User: What surface of the DUF6699 domain-containing protein from Microascaceae does this minibinder cover?
Target: MAATAKKTDVRNINDLEKEGIELKISPETQKTGWKINTSPSTVDDPAVLKELLTTPAVKRIDLQFPLGIEVTARNLKGVTIKDALDAIHKAYKKRADDELDNPYLAGFEWDKEESWTKLIVHLSKTSSAPIEKKKKK
Starting binder: MSEEERRRLIESLRREALDKFELARKVMAKYGDEEFAEILKRMVLEFVDDGEEEGVVVVKSPKRLYRVKFRVINDRIFMRLKIKNLNQ

Co-folded model of the target and the binder:
Amino acid sequence: MAATAKKTDVRNINDLEKEGIELKISPETQKTGWKINTSPSTVDDPAVLKELLTTPAVKRIDLQFPLGIEVTARNLKGVTIKDALDAIHKAYKKRADDELDNPYLAGFEWDKEESWTKLIVHLSKTSSAPIEKKKKK
Amino acid sequence: MSEEERRRLIESLRREALDKFELARKVMAKYGDEEFAEILKRMVLEFVDDGEEEGVVVVKSPKRLYRVKFRVINDRIFMRLKIKNLNQ
């Protein structure tokens, strides 16, 4: 008999400030190599799409583009990286490459001085990040 | 981290920061403050070149205060510009 599965602690993001719980964002979101007007399936490593976007997991989170739109990612089992990229892609999929000054997702930032409930979306001109040199397990 | 690896990282962060400063320059130019954008850029790049992983730079024009907060997170640089109008 397999052990009873542990219930994932999936939070309502509006409760985090009251409880003093600070969000942590998956570092894999900084390594996607993903252009926001293309399918999320084109990320460099599709396996990361299944990972949760934040710790603790949340059911809903707003993603704010600086001086731009805001999109919302939702998942009752916890918002994943795929959910975030899907929400962004839905907003940008019809933009041609020449309509995007900074087309690559560079990552997300949580800053409680700005908002407890929104992530700031950071974009970049290139997909490159410094090469991680650590290896071997 | 070797000195060569550190130098490469700083150069990479500098390149990303330069791309973001072009956007900041355009915003500040709309307010007639383009000369202050160059000062802001130079001050932030000094922190990045020194290997600092976070900082806040403030530049004041006659009518506005410009604040850039930057953070290096997992070898990427994130920067945000805030603008506050000065009361008379």

Expert: It covers a stretch of strands, including the target's A106, G107, E109 and H122, flanked by helical Q30 and an acidic loop carrying D111 and E114. The binder meets it with its second and third strands, the loop between them and its first helix. All structures and binding effects here are computed, not measured, and may be mistaken.

User: Is the binder swap F78M likely to be harmful to binding?

Expert: Yes, likely very harmful. In the third strand, F78 rests against the target's Q30, A106, G107 and H122. With methionine, the binder cannot be placed reliably. A flat ring probably covers the small alanine and glycine better than a flexible chain does.

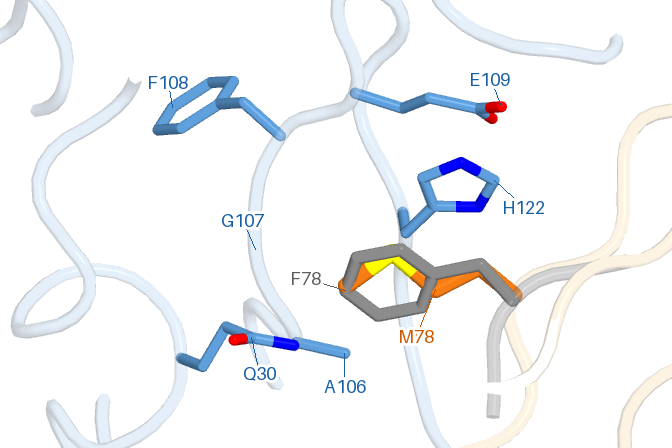
F78M near the target's Q30, A106, G107 and H122, with the old side chain gray, the new one orange and target residues blue. Throughout, dashed lines are the polar contacts of just the one model drawn; the discussion ignores those that don't recur across predictions.

User: Would S12N disrupt binding to the target?

Expert: No, predicted binding looks undisturbed. S12, in the first helix, grazes the target's P130, while asparagine leans on I131. The new contact brings no clear benefit, so serine stays.

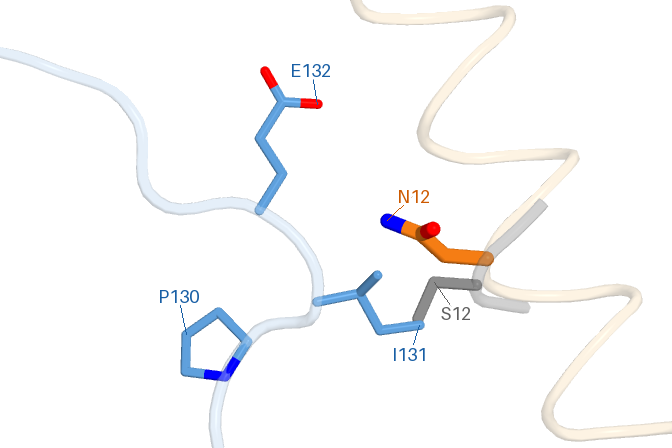
S12N beside the target's P130, I131 and E132.

User: Quick q: does R80E make the binder bind the target better?

Expert: No, it is predicted to bind far worse. From the third strand, R80 forms salt bridges with the target's E109, D111 and E114 and lies against I120 and H122. Glutamate leaves no dependable binding arrangement, probably because it brings negative charge into an acidic cluster.

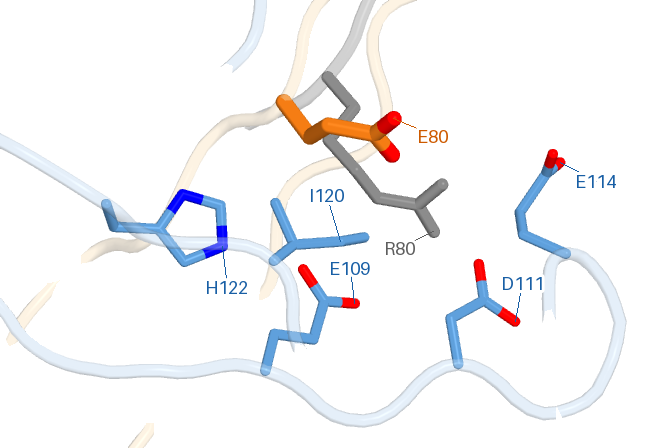
R80E with the target's E109, D111, E114, I120 and H122.

User: Is N74D likely to hurt binding?

Expert: Yes, the predicted damage is large. The binder's loop residue N74 nestles against the target's Q30 and hydrogen-bonds to it. With aspartate, the complex becomes uncertain. The shape is similar, so losing the amide's hydrogen-bond donor or adding charge may be responsible.

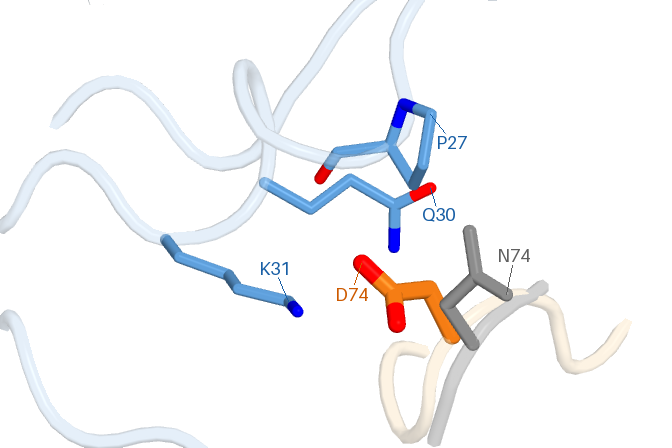
N74D, laid onto the earlier design's pose, near the target's P27, Q30 and K31.

User: Would K20Y disrupt binding?

Expert: No, it enhances predicted binding. K20, in the first helix, hydrogen-bonds to the backbone of the target's L123, whereas tyrosine makes no lasting contact with the target. The contacts do not explain the gain. K20Y joins the best design so far, on which each further step builds.

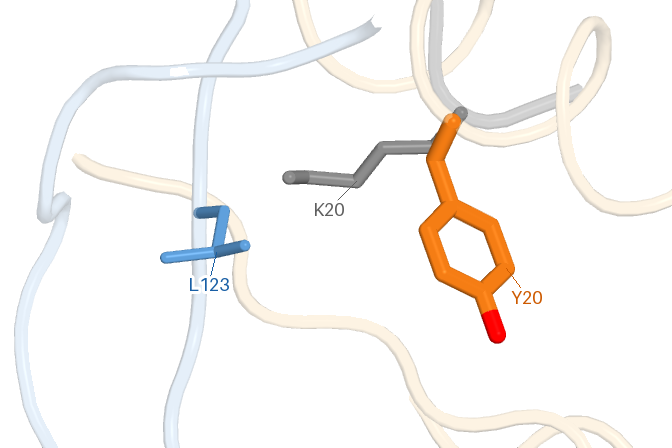
K20Y beside the target's L123.

User: Does K26Y+N74Q make it bind better?

Expert: No, it binds far worse in the prediction. The pair replaces a first-helix lysine salt-bridged to the target's D101 and lengthens the loop amide that meets the target's Q30. No trustworthy complex emerges. Either swap could be responsible, although trouble with both aspartate and glutamine would fit a specific need for asparagine.

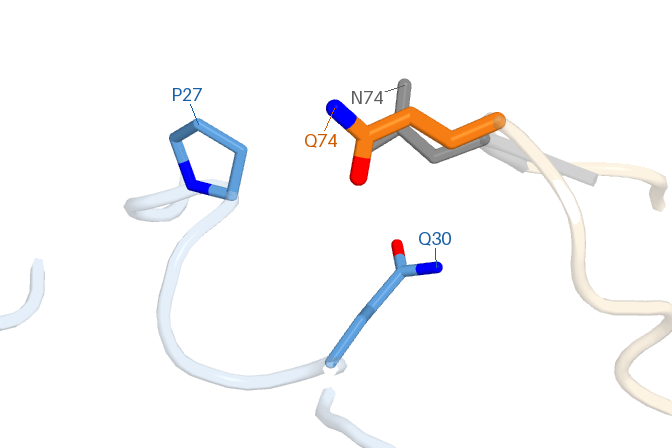
N74Q, from the paired swap, near the target's P27 and Q30.

User: Is M79P likely to be harmful?

Expert: No, likely beneficial. This third-strand position only brushes the target's H122, before and after. Proline often disturbs strands, but here it might hold the backbone in a useful shape, something the contacts cannot establish. M79P is carried forward.

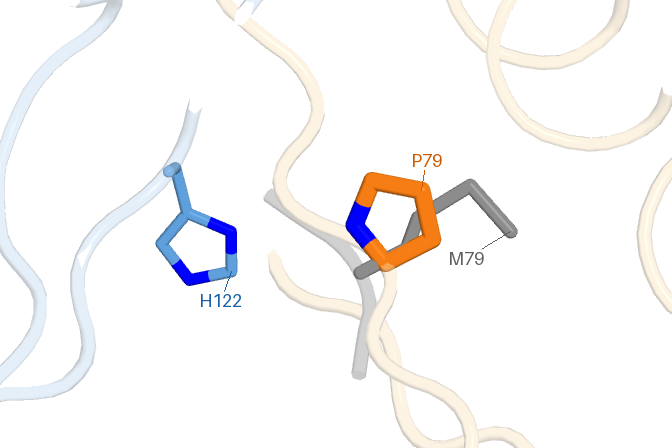
M79P beside the target's H122.

User: Would R71Y disrupt binding?

Expert: Yes, predicted binding is badly disrupted. R71, in the second strand, pairs with the target's E109 and hydrogen-bonds to the backbone of W110. With tyrosine, the binder's placement is unresolved. A neutral ring presumably cannot replace arginine's charge and flexible reach.

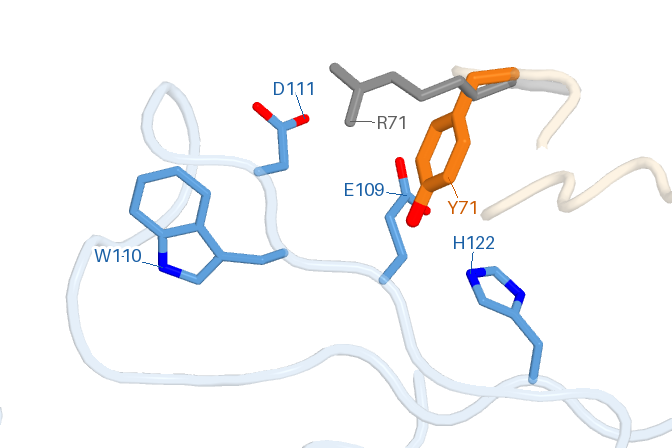
R71Y, laid onto the earlier design's pose, with the target's E109, W110, D111 and H122.

User: Quick q: does E5K+R76K improve binding?

Expert: No, computed binding falls sharply. Position 5, in the first helix, stays clear of the target either way. R76, in the third strand, hydrogen-bonds to the target's Q30 backbone and S124 and lies against A106 and A129. Lysine only leans on Q30, and the binder's R80 loses contact with the target's P66. This suggests arginine's broad hydrogen-bonding tip matters beyond its charge, though neither swap is tested alone.

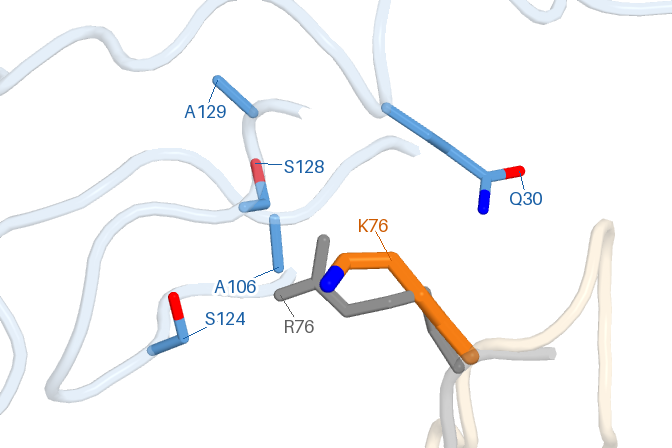
R76K with the target's Q30, A106, S124, S128 and A129.

User: Is L23F likely to harm binding?

Expert: No, it is expected to help. Both leucine and phenylalanine sit against the target's D101 from the first helix. With the partner unchanged, the larger ring may simply fill the space better. L23F enters the best design so far.

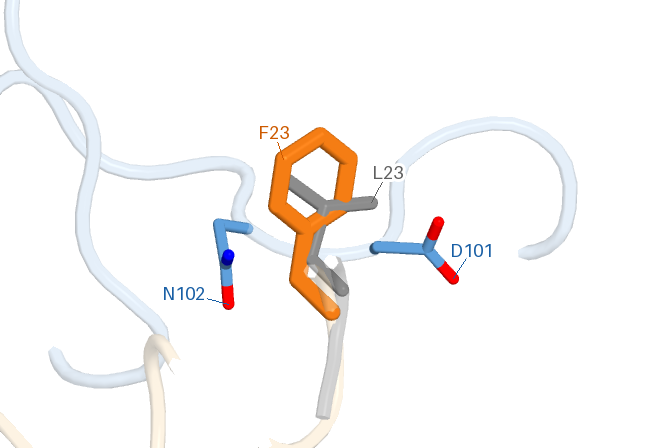
L23F near the target's D101 and N102.

User: Would F23Q then disrupt binding?

Expert: Yes, severely, according to the prediction. Glutamine only skims the target's D101, N102 and K125. The binder's D19 also loses contact with the target's K125, its K26 loses the salt bridge to D101, and its L81 comes away from L67. Since leucine and phenylalanine both fare better, nonpolar bulk seems to help seat this helix. F23 stays.

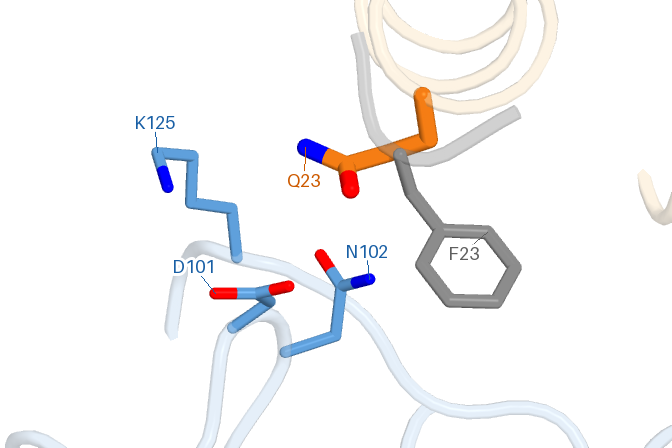
F23Q near the target's D101, N102 and K125.

User: Does L81F make it bind better?

Expert: No, modelled binding is far worse. Both side chains reach the target's L67 from the third strand, and the swap brings the binder's V27 against L67 too. However, the binder's F23, R76 and R80 lose their contacts with the target's D101, A129 and P66, respectively. The bulkier ring may nudge the binder out of place.

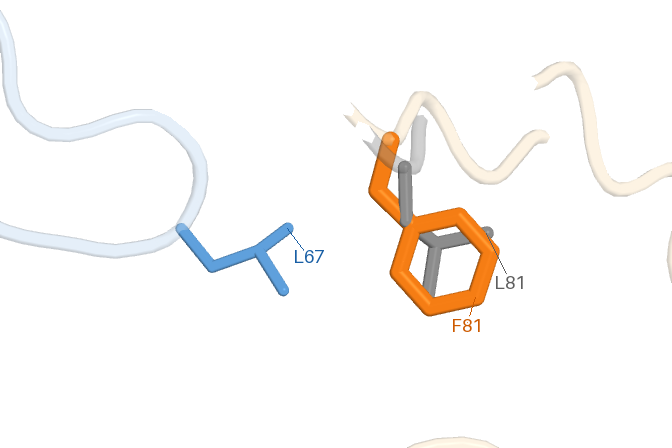
L81F beside the target's L67.

User: Is S12W likely to be harmful?

Expert: No, likely neutral. In the best design so far, S12 sits against the target's P130 and I131, while tryptophan only grazes T126, A129 and I131. The binder's E16, F23 and R76 lose contacts with the target's P130, D101 and A129, respectively, at no clear cost. As with asparagine, the position looks tolerant, and serine stays.

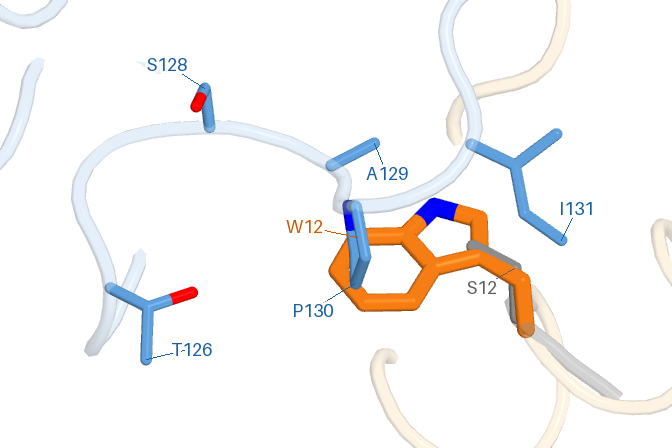
S12W near the target's T126, A129, P130 and I131.

User: Would I73N disrupt binding?

Expert: Yes, the prediction shows major disruption. I73, in the second strand, makes a backbone hydrogen bond with the target's Q30 and rests against E109. With asparagine, no reliable complex is found. That bond is possible in principle with either residue, so isoleucine's branched, nonpolar side chain probably contributes through packing or by steadying the strand.

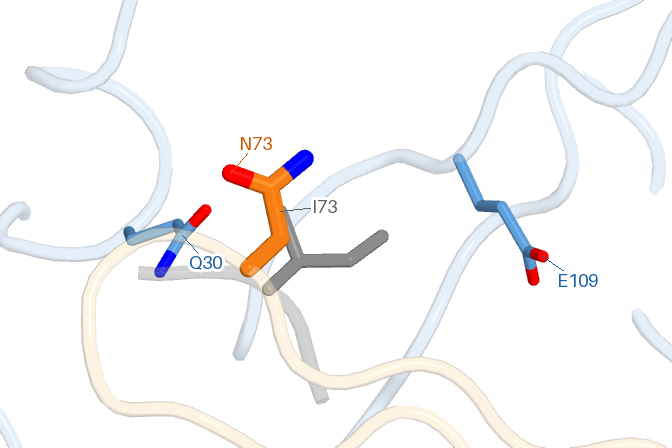
I73N with the target's Q30 and E109.

User: Quick q: does F47K+K84F strengthen binding?

Expert: Yes, predicted binding goes up. Neither position 47, in the second helix, nor position 84, in the third strand, keeps hold of the target before or after. Elsewhere, the binder's V27 gains contact with the target's L67, while its K69 and K82 lose salt bridges to E113 and E114. The effect may be indirect, and neither swap can be credited alone. Both are kept.

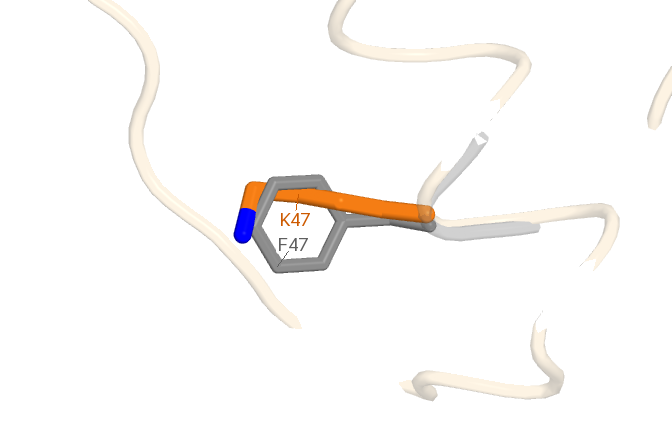
F47K, with no target residue close enough to be drawn.

User: Is R76L+F78T likely to be harmful?

Expert: Yes, likely very harmful. In the third strand, R76 hydrogen-bonds to the backbone of the target's Q30 and touches A106 and A129, while F78 covers Q30, A106, G107 and H122. With the pair replaced, the binder has no convincing placement. Losing the arginine tip or the ring could explain this, in line with earlier steps, but their shares cannot be separated.

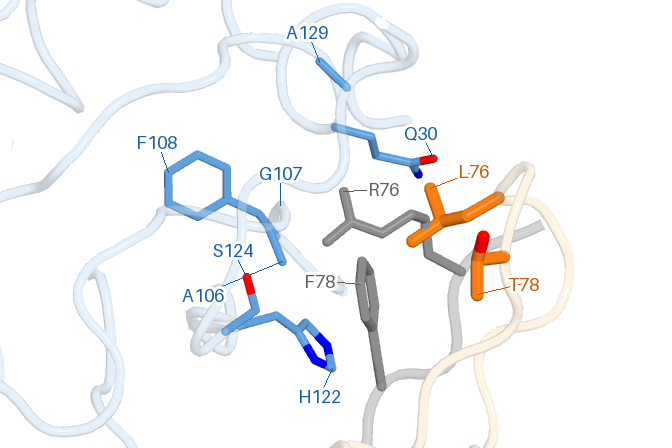
R76L+F78T with the target's Q30, A106, G107, H122 and A129.

User: Which design comes out best overall?

Expert: The one carrying K20Y+L23F+F47K+M79P+K84F. It is predicted to bind far better than the start, and its interface is modelled with confidence.
Final binder: MSEEERRRLIESLRREALDYFEFARKVMAKYGDEEFAEILKRMVLEKVDDGEEEGVVVVKSPKRLYRVKFRVINDRIFPRLKIFNLNQ

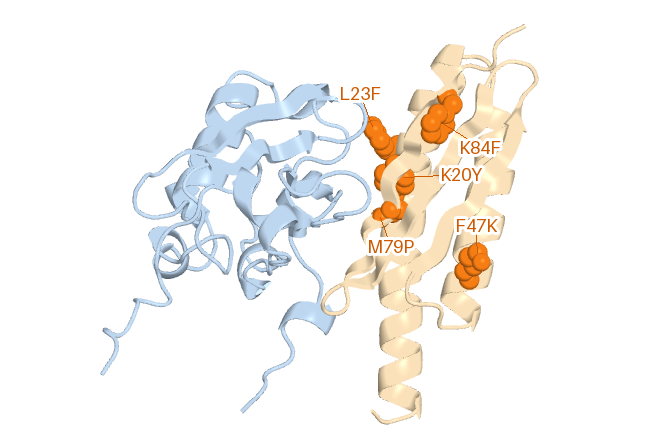
The final complex, with the target pale blue, the binder pale orange and side chains that differ from the start as orange spheres.

User: What does this target want from a binder?

Expert: The predictions favor positive side chains facing the target's acidic E109, D111 and E114, notably the binder's R71 and R80. Around the target's Q30, A106 and G107, they favor a flat aromatic ring at binder position 78, a short neutral amide at 74 and a branched nonpolar residue at 73. Arginine also looks preferable at 76, though that evidence comes from paired swaps.

At the edges, they favor phenylalanine at binder position 23 against the target's D101 and leucine at 81 against L67, while position 12 is permissive. Y20, P79 and the K47 and F84 pair are favored for reasons the contacts leave open.

They argue against negative charge at binder positions 74 or 80, tyrosine at 71, polar amides at 23 or 73, extra bulk at 81 and giving up the ring at 78.